The target was a YgjP-like metallopeptidase domain-containing protein from Actinomycetes.

Target sequence, possibly a single domain: MPALISKWEQKLDLKVPRWSIRRMKTKWGSCNRETRHIWINVELAKKHPDCLEYILVHEMTHYLERNHGERFTTLMDGFMPDWRSRRDQLNDAPLAEEDWEQRRA

Starting nanobody, numbered sequentially along the chain: EVQLVESGGGLVQAGGSLRLSCAASGSTVSNNFVGWYRQAPGKQRVVVASITKAGFIEYSNSVKGRFTISRDNAKNTVYLQMNSLKPEDTAVYYCWLFIRGRGIYWGQGTQVTVSS

This is the structural model for those sequences.
């Protein structure tokens, strides 16, 4: 993670002041707008590395655009032209609803 | 006011080359995130190439190895050198410029038509 974050900080001319890895049930990542903290789901370790990279860039792009509108998608297109392919790969094996649903049995 | 004016489009035979230009005014291309999109008839706009503020370049897979994006800071112009053109490259090509805190600006587009 530190090397990957440093790579994208340089490419995007952005700083990630804090980040953490945690198990998350409904999200692959998140960005706290007030603290600029980026959270990465530990379950991304089970996926192709391209998926982790996509989630990192997605959350870093929220530093520039808060909403998933045209501006956000244009930035993503420029930063990572294949981001939709990586998103689709991640969505083919969605975050395991089964993990938390098993607890309700 | 930020303006972008594309030029250099036209009709070209497959295998040929074109160079598109995007002249910017009201802001600089050297300090901003810039790129090219294209829109084929009946299709959504898709990314072709970009240069980040830090100078890193990205290409879509469909054009990698055939197209080259560049910029000339003295002329405040972004270029797209298109080589080995295919009929599938036929589209309206748009340049764009992102300015942090202000948003994205688009050109009016230039038509590229590749015949077999």
């Amino acid at each position: 993670m530190p090397a990957l974050i440093s790579k994208w900080e340089q490419k995007l001319d952005l700083k990630v002041p804090r980040w953490s890895i945690r198990r998350m049930k409904t999200k692959w990542g998140s960005c706290n707008r007030e603290t600029r903290h980026i959270w990465i789901n530990v379950e991304l370790a089970k996926k192709h590395p391209d998926c982790l990279e996509y989630i990192l860039v997605h959350e870093m792009t929220h530093y520039l655009e808060r909403n998933h509108g045209e501006r956000f998608t244009t930035l993503m297109d420029g930063f990572m032209p294949d981001w939709r392919s990586r998103r689709d790969q991640l969505n083919d094996a969605p975050l395991a609803e089964e993990d938390w649903e098993q607890r309700r049995a | 006011e930020v303006q972008l004016v594309e030029s250099g489009g036209g009709l070209v035979q497959a295998g040929g080359s074109l160079r598109l230009s995007c002249a910017a005014s009201g802001s600089t291309v050297s300090n901003n995130f810039v790129g090219w999109y294209r829109q084929a008839p009946g299709k959504q706009r898709v990314v072709v190439a970009s240069i980040t503020k830090a100078g890193f370049i990205e290409y879509s897979n469909s054009v990698k190895g055939r197209f080259t994006i560049s910029r000339d800071n003295a002329k405040n112009t972004v270029y797209l050198q298109m080589n080995s053109l295919k009929p599938e490259d036929t589209a309206v090509y748009y340049c764009w410029l992102f300015i942090r805190g202000r948003g994205i600006y688009w050109g009016q587009g230039t038509q590229v038509t590749v015949s077999s």

All structures and binding effects described here were computed, not observed in an experiment.

## Step 1: G103W

Per the model, G103W probably lowered affinity for the target. The binder's Gly103, in CDR3, had only grazed Arg71 on a target helix, whereas tryptophan lay against it. An aromatic ring can pair well with arginine, but the added bulk or the loss of glycine's flexibility may have cost the loop more. The starting nanobody remained the working design.

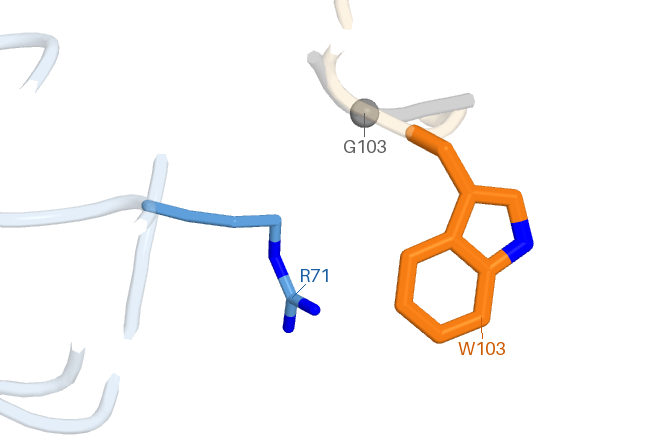
G103W beside the target's Arg71, with the old side chain in gray, the new one in orange and target residues in blue. These views use one predicted model apiece and draw its polar contacts as dashes; the text goes by what most predictions agree on, which may be fewer bonds.

## Step 2: F56N

With F56N engineered into the binder, the target was predicted to find it an essentially unchanged partner. Asparagine at this CDR2 position rested against the target's Lys11 as phenylalanine had, and the binder's Thr52 picked up contact with the target's Phe79. An aromatic ring therefore seemed dispensable here. The replacement was not kept.

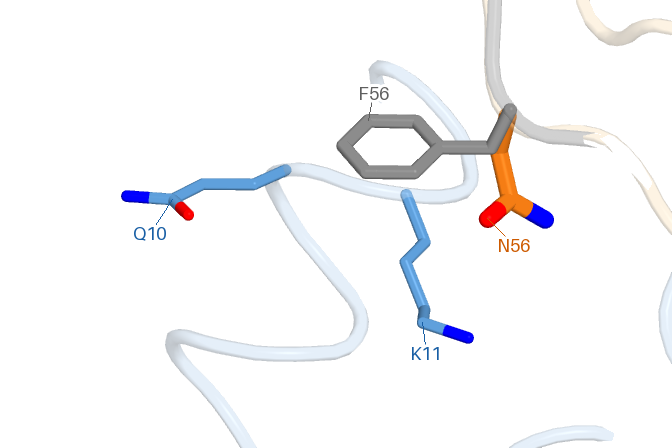
F56N with the target's Gln10 and Lys11.

## Step 3: F33M

The F33M form of the binder was expected to grip the target about as tightly as the working design. In CDR1, Phe33 had covered the target's helical Leu75, Gly78 and Phe79. Methionine, also nonpolar but more flexible, gave up Leu75 and held the rest, which suggested that reaching Leu75 from here mattered little. Phe33 stayed.

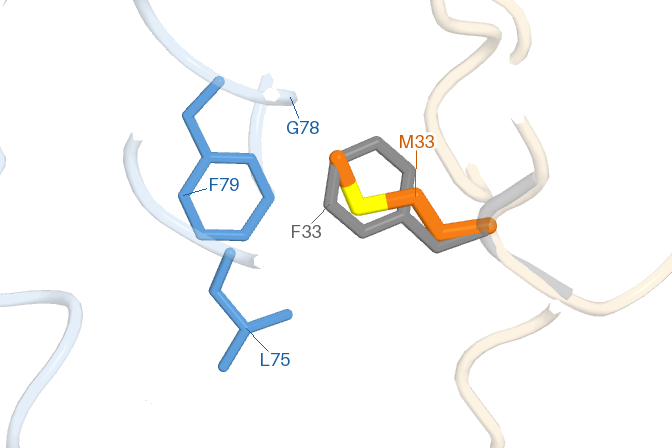
F33M with the target's Leu75, Gly78 and Phe79.

## Step 4: F33Y/A54Q

According to the model, F33Y/A54Q probably lowered affinity sharply, and the pair was dropped. No reliable bound arrangement emerged. Tyrosine added a hydroxyl to the ring that had faced the target's Leu75, Gly78 and Phe79, while glutamine enlarged a CDR2 alanine that had skimmed the target's Gln10 and Lys11. Either could have crowded the interface, and their effects could not be separated.

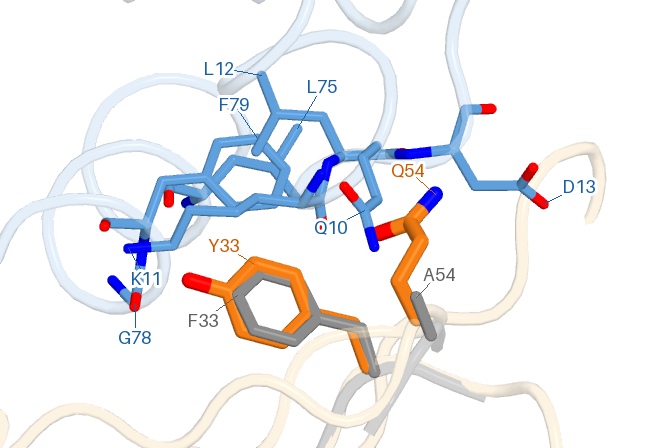
F33Y/A54Q laid onto the earlier design's pose, with the target's Gln10, Lys11, Leu12, Asp13, Leu75, Gly78 and Phe79.

## Step 5: E58L

Once E58L was built in, the target was expected to find the binder a looser partner. Glu58, in CDR2, had formed a salt bridge with the target's Lys11 and leaned on its Pro81. Leucine kept Pro81 and reached Phe79 but could not pair with a charge. In this design the trade appeared unfavorable, even with a new salt bridge from the binder's Arg45 to the target's Glu70. Glu58 was retained.

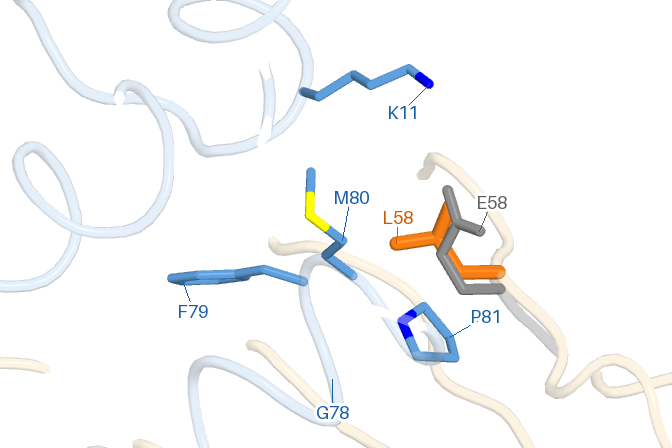
E58L with the target's Lys11, Gly78, Phe79, Met80 and Pro81.

## Step 6: F56T/E58L

The F56T/E58L form was predicted to hold the target less tightly than the working design. The binder's Leu58 again exchanged the salt bridge to the target's Lys11 for contact with Phe79, and the short Thr56 hardly reached that lysine. Since E58L had fared worse alone, it could have accounted for the outcome. Neither replacement was kept.

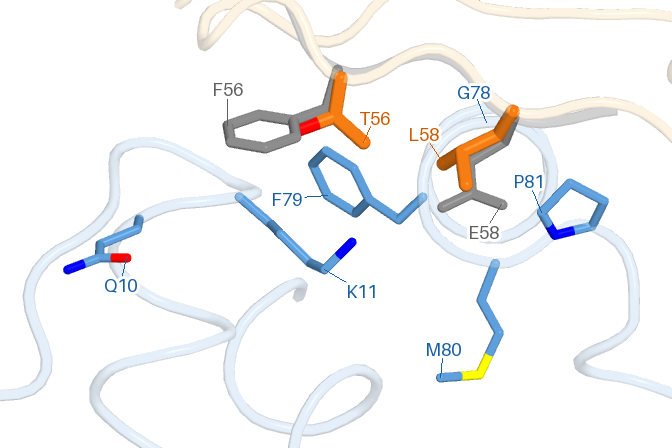
F56T/E58L with the target's Gln10, Lys11, Gly78, Phe79, Met80 and Pro81.

## Step 7: F33R

Per the model, F33R probably reduced affinity by a large margin. The complex could no longer be modelled with confidence. A long, charged side chain was plausibly a poor match for the target's nonpolar Leu75, Gly78 and Phe79, which offered nothing to make up for the water that arginine would shed on burial. The working design stood.

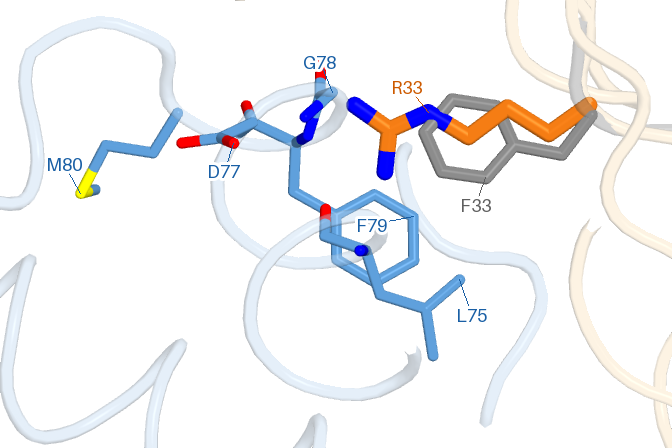
F33R laid onto the earlier design's pose, with the target's Leu75, Asp77, Gly78, Phe79 and Met80.

## Step 8: F33E/G103S

With F33E/G103S in place, the target was predicted to find the binder a far looser partner. Again there was no dependable pose. Glutamate at binder position 33 may have suffered the same burial penalty as arginine, but serine had also replaced the flexible glycine near the target's Arg71, so the cause remained uncertain. The pair was discarded.

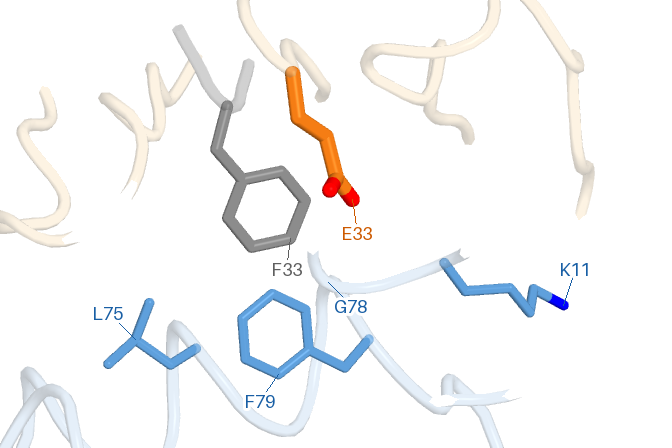
The F33E replacement with the target's Lys11, Leu75, Gly78 and Phe79.

## Step 9: Y59L

The Y59L form was computed to grip the target about as tightly as before. At this CDR2 position, tyrosine and leucine alike only brushed Pro81 in a target loop. So peripheral a side chain presumably had little influence on binding, and Tyr59 was left in place.

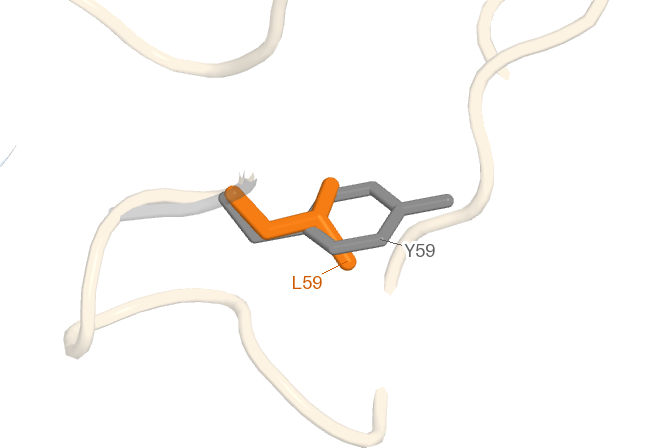
Y59L, with no target residue close enough to be drawn.

## Step 10: K53R

In the model, K53R probably boosted affinity for the target. Both lysine and arginine at this CDR2 position formed a salt bridge with Asp13 in a target loop, though arginine's flat guanidinium group can engage a carboxylate more fully.

The clearer change came in CDR3. The binder's Arg100 no longer sat near the like charge of the target's Arg36. It now hydrogen-bonded to the backbone of the target's Leu12 and Asp13 and lay against Leu14, so part of the gain may have been indirect. The K53R variant became the working design.

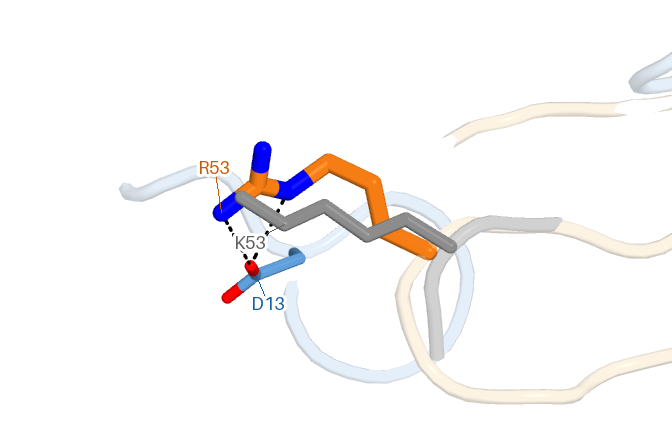
K53R with the target's Asp13.

## Step 11: F56Y

After F56Y was introduced, the target was expected to find the binder much the same partner. Tyrosine lay along the target's Lys11 just as phenylalanine had, and its hydroxyl brought no evident benefit. Like asparagine earlier, it pointed to a tolerant position. The replacement was not carried forward.

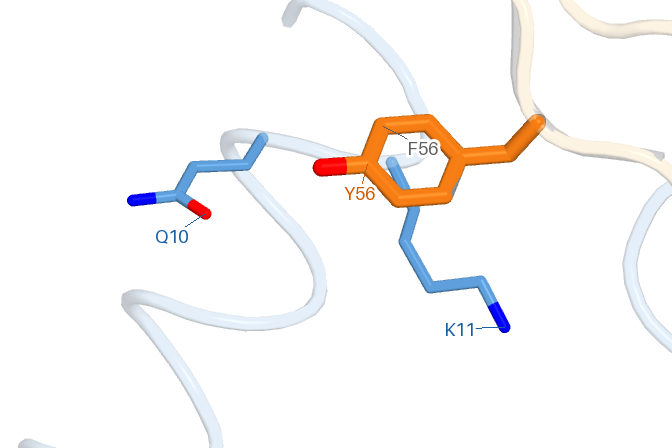
F56Y with the target's Gln10 and Lys11.

## Step 12: A54G

The A54G form was predicted to grip the target less tightly. The binder's Ala54 had made only glancing contact with the target's Gln10 and Lys11. Glycine gained a backbone-to-backbone hydrogen bond with Lys11, and the binder's Arg53 settled against the target's Asp13. These gains did not explain the outcome, but a more flexible CDR2 may have been costlier to order on binding. Ala54 stayed.

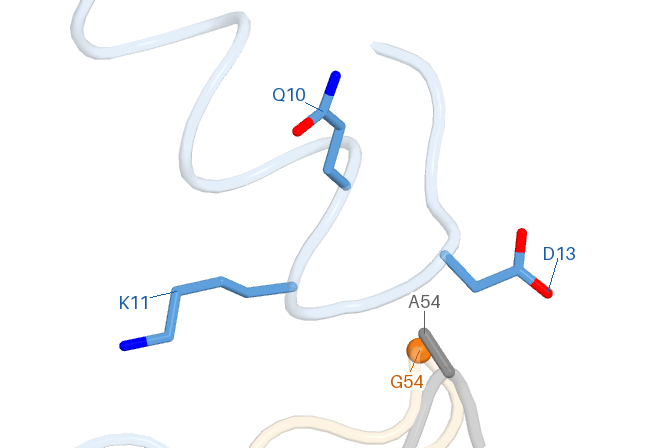
A54G with the target's Gln10, Lys11 and Asp13.

## Step 13: I104L

Per the model, I104L probably raised affinity. Both isomers at this CDR3 position rested on Arg71 and Thr74 of a target helix, so a change of partners could not account for it. Leucine branches farther from the backbone and may simply have fitted that surface better. It joined K53R in the working design.

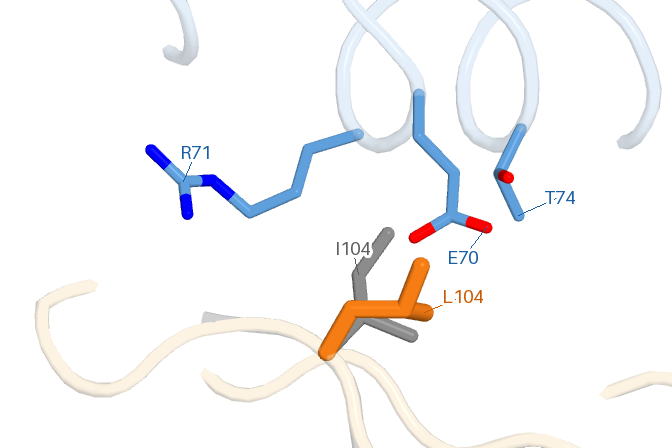
I104L with the target's Glu70, Arg71 and Thr74.

## Step 14: F33N/F56W

With F33N/F56W engineered in, the target was predicted to find the binder a tighter partner. The small, neutral Asn33 only skimmed the target's Leu75 and Phe79, where phenylalanine had made full contact. Trp56 kept the contact with the target's Lys11, offering the lysine a broader ring.

Elsewhere, the binder's Arg53, Phe98 and Leu104 gained packing against the target's Asp13, Glu65 and Glu70, respectively. The binder's Glu58 lost its salt bridge to Lys11, and its Trp96 left the target's Gly78. The nanobody seemed to have reseated, and neither that bridge nor a nonpolar residue at position 33 appeared essential. Neither replacement was tested alone, so the credit belonged to the pair, and both entered the working design.

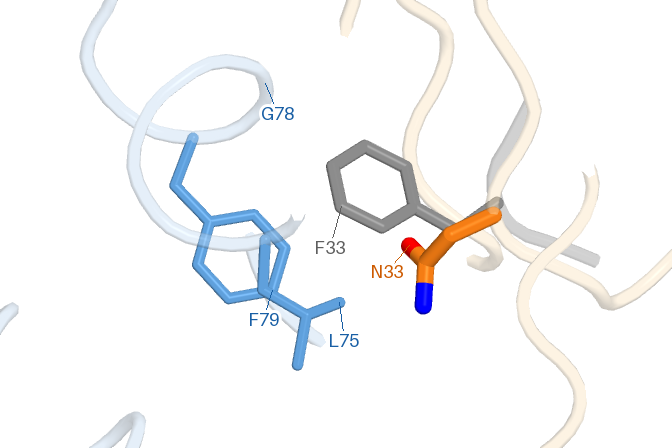
The F33N replacement with the target's Leu75, Gly78 and Phe79.

## Step 15: W96Q/G103Y

The W96Q/G103Y form was expected to grip the target far less tightly. Neither new CDR3 residue made lasting contact, whereas Trp96 had covered the target's Thr74. The binder's framework Tyr37 traded its hydrogen bond to the target's Asp77 for one to the Thr74 backbone, and the recent contacts with the target's Glu65 and Glu70 vanished. Losing a large ring may have unsettled this face, but bulk at binder position 103 had already fared poorly alone. The pair was rejected.

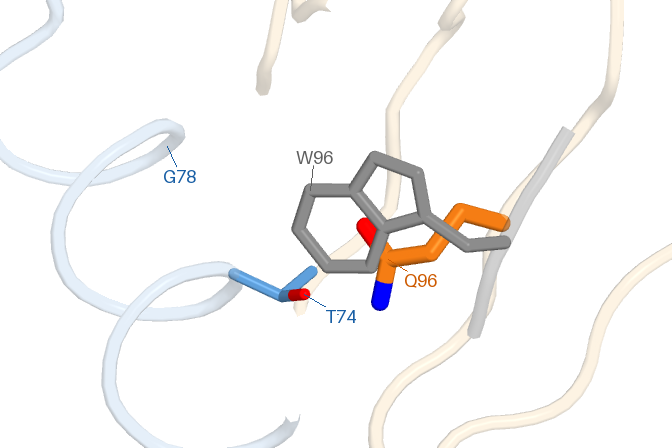
The W96Q replacement with the target's Thr74 and Gly78.

## Step 16: L104I

By the model's estimate, L104I probably lowered affinity. Isoleucine still met the target's Arg71 and Thr74 but missed Glu70, as did the binder's framework Trp106. Leucine had now been favored over its isomer in two backgrounds, which suggested that shape mattered here beyond hydrophobicity. Leu104 was retained.

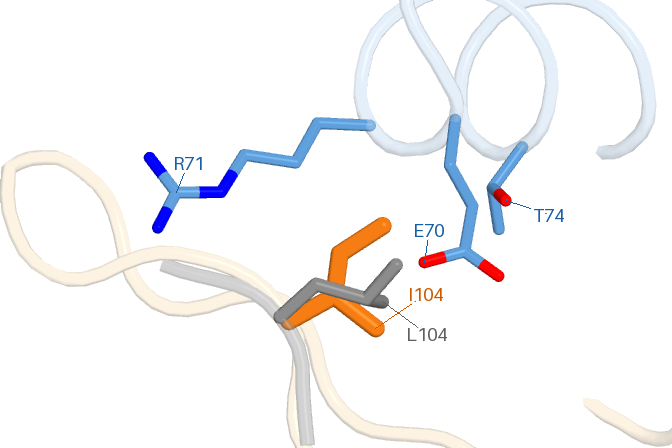
L104I with the target's Glu70, Arg71 and Thr74.

## Step 17: Y59S/L104Y

Given Y59S/L104Y, the target was predicted to find the binder a much looser partner. Ser59 stayed at the fringe near the target's Pro81. Tyr104 abandoned the target's Glu70 and Arg71 for Thr74 and Leu75, hydrogen-bonding to their backbone. The binder's Trp96 shifted from the target's Thr74 to Gly78, and its Phe98 and Trp106 lost the target's Glu65 and Glu70, although the salt bridge to Lys11 returned. The bulky tyrosine was the likelier cause, but it was not tested alone. The working design was unchanged.

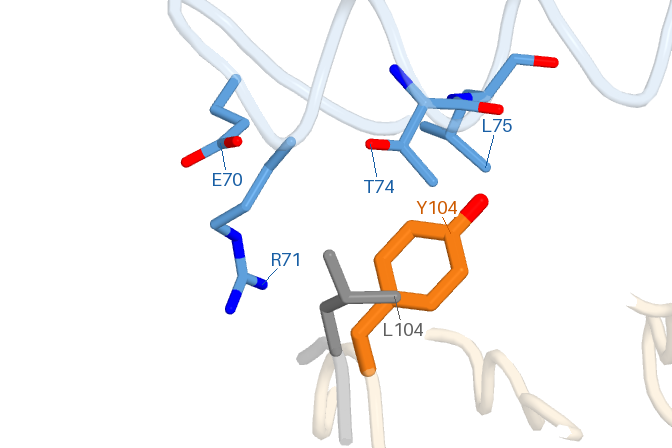
The L104Y replacement with the target's Glu70, Arg71, Thr74 and Leu75.

## Step 18: T52V

The T52V form was computed to hold the target less tightly. In CDR2, Thr52 had hydrogen-bonded to the backbone of the target's Lys11 and touched Phe79. Valine, similar in shape but lacking the hydroxyl, kept Phe79 and added Leu12 while losing the bond. That bond apparently mattered more than the extra packing or the restored salt bridge between the binder's Glu58 and the target's Lys11. Thr52 stayed.

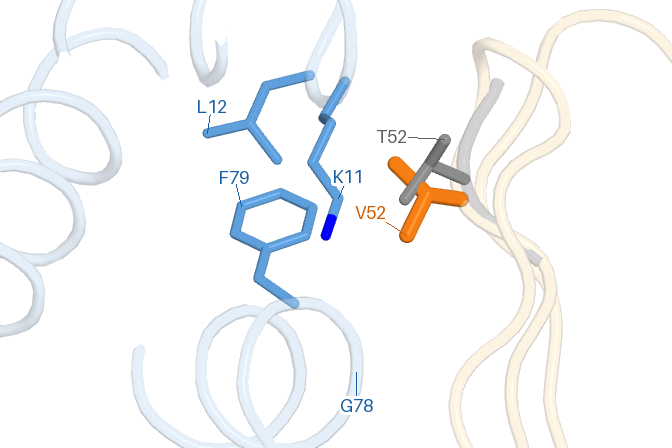
T52V with the target's Lys11, Leu12, Gly78 and Phe79.

## What the predictions favored

The best design carried F33N/K53R/F56W/I104L. It had a confidently modelled interface and was predicted to bind far better than the starting nanobody.

Final sequence: EVQLVESGGGLVQAGGSLRLSCAASGSTVSNNNVGWYRQAPGKQRVVVASITRAGWIEYSNSVKGRFTISRDNAKNTVYLQMNSLKPEDTAVYYCWLFIRGRGLYWGQGTQVTVSS

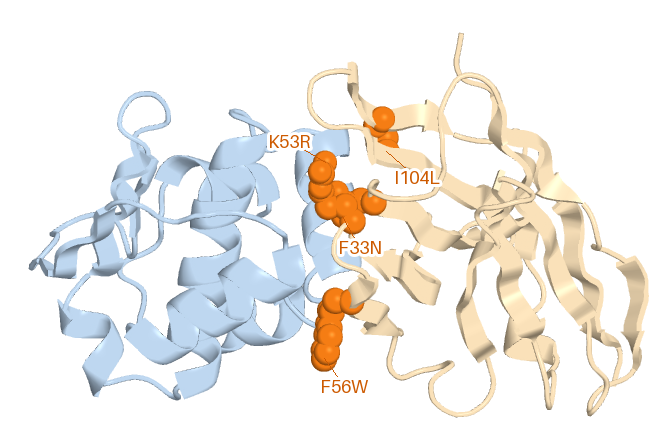
The whole final complex, with the target in pale blue, the binder in pale orange and the side chains that differ from the start as orange spheres.

Along the target's helix from Glu70 to Phe79, the predictions favored mostly aromatic and aliphatic cover from the binder's Tyr37, Val47, Trp96, Phe98, Leu104 and Trp106. The binder's Tyr37 and Ser50 added hydrogen bonds to the target's Asp77 and the Gly78 backbone. Of these positions, only 104 was varied alone, and there leucine was preferred to isoleucine.

Around the target's Lys11 to Leu14, the predictions favored polar partners: a hydroxyl at binder position 52 for the Lys11 backbone, arginine at 53 for Asp13, and the binder's Arg100 along the neighboring backbone. Binder position 56 accepted varied side chains, with tryptophan favored in company with Asn33, while position 59 tolerated leucine. Glutamate was preferred to leucine at 58, although its salt bridge was absent from the best design.

The predictions argued against arginine at binder position 33, tryptophan at 103, glycine at 54 and valine at 52. Tyrosine or glutamate at 33, glutamine at 54 or 96, serine at 59, and serine or tyrosine at 103 or tyrosine at 104 were suspect only as members of poorly performing pairs. Overall, the model favored well-fitted, uncharged side chains over the helix and precise polar contacts around Asp13, and an added contact alone was no assurance of tighter predicted binding.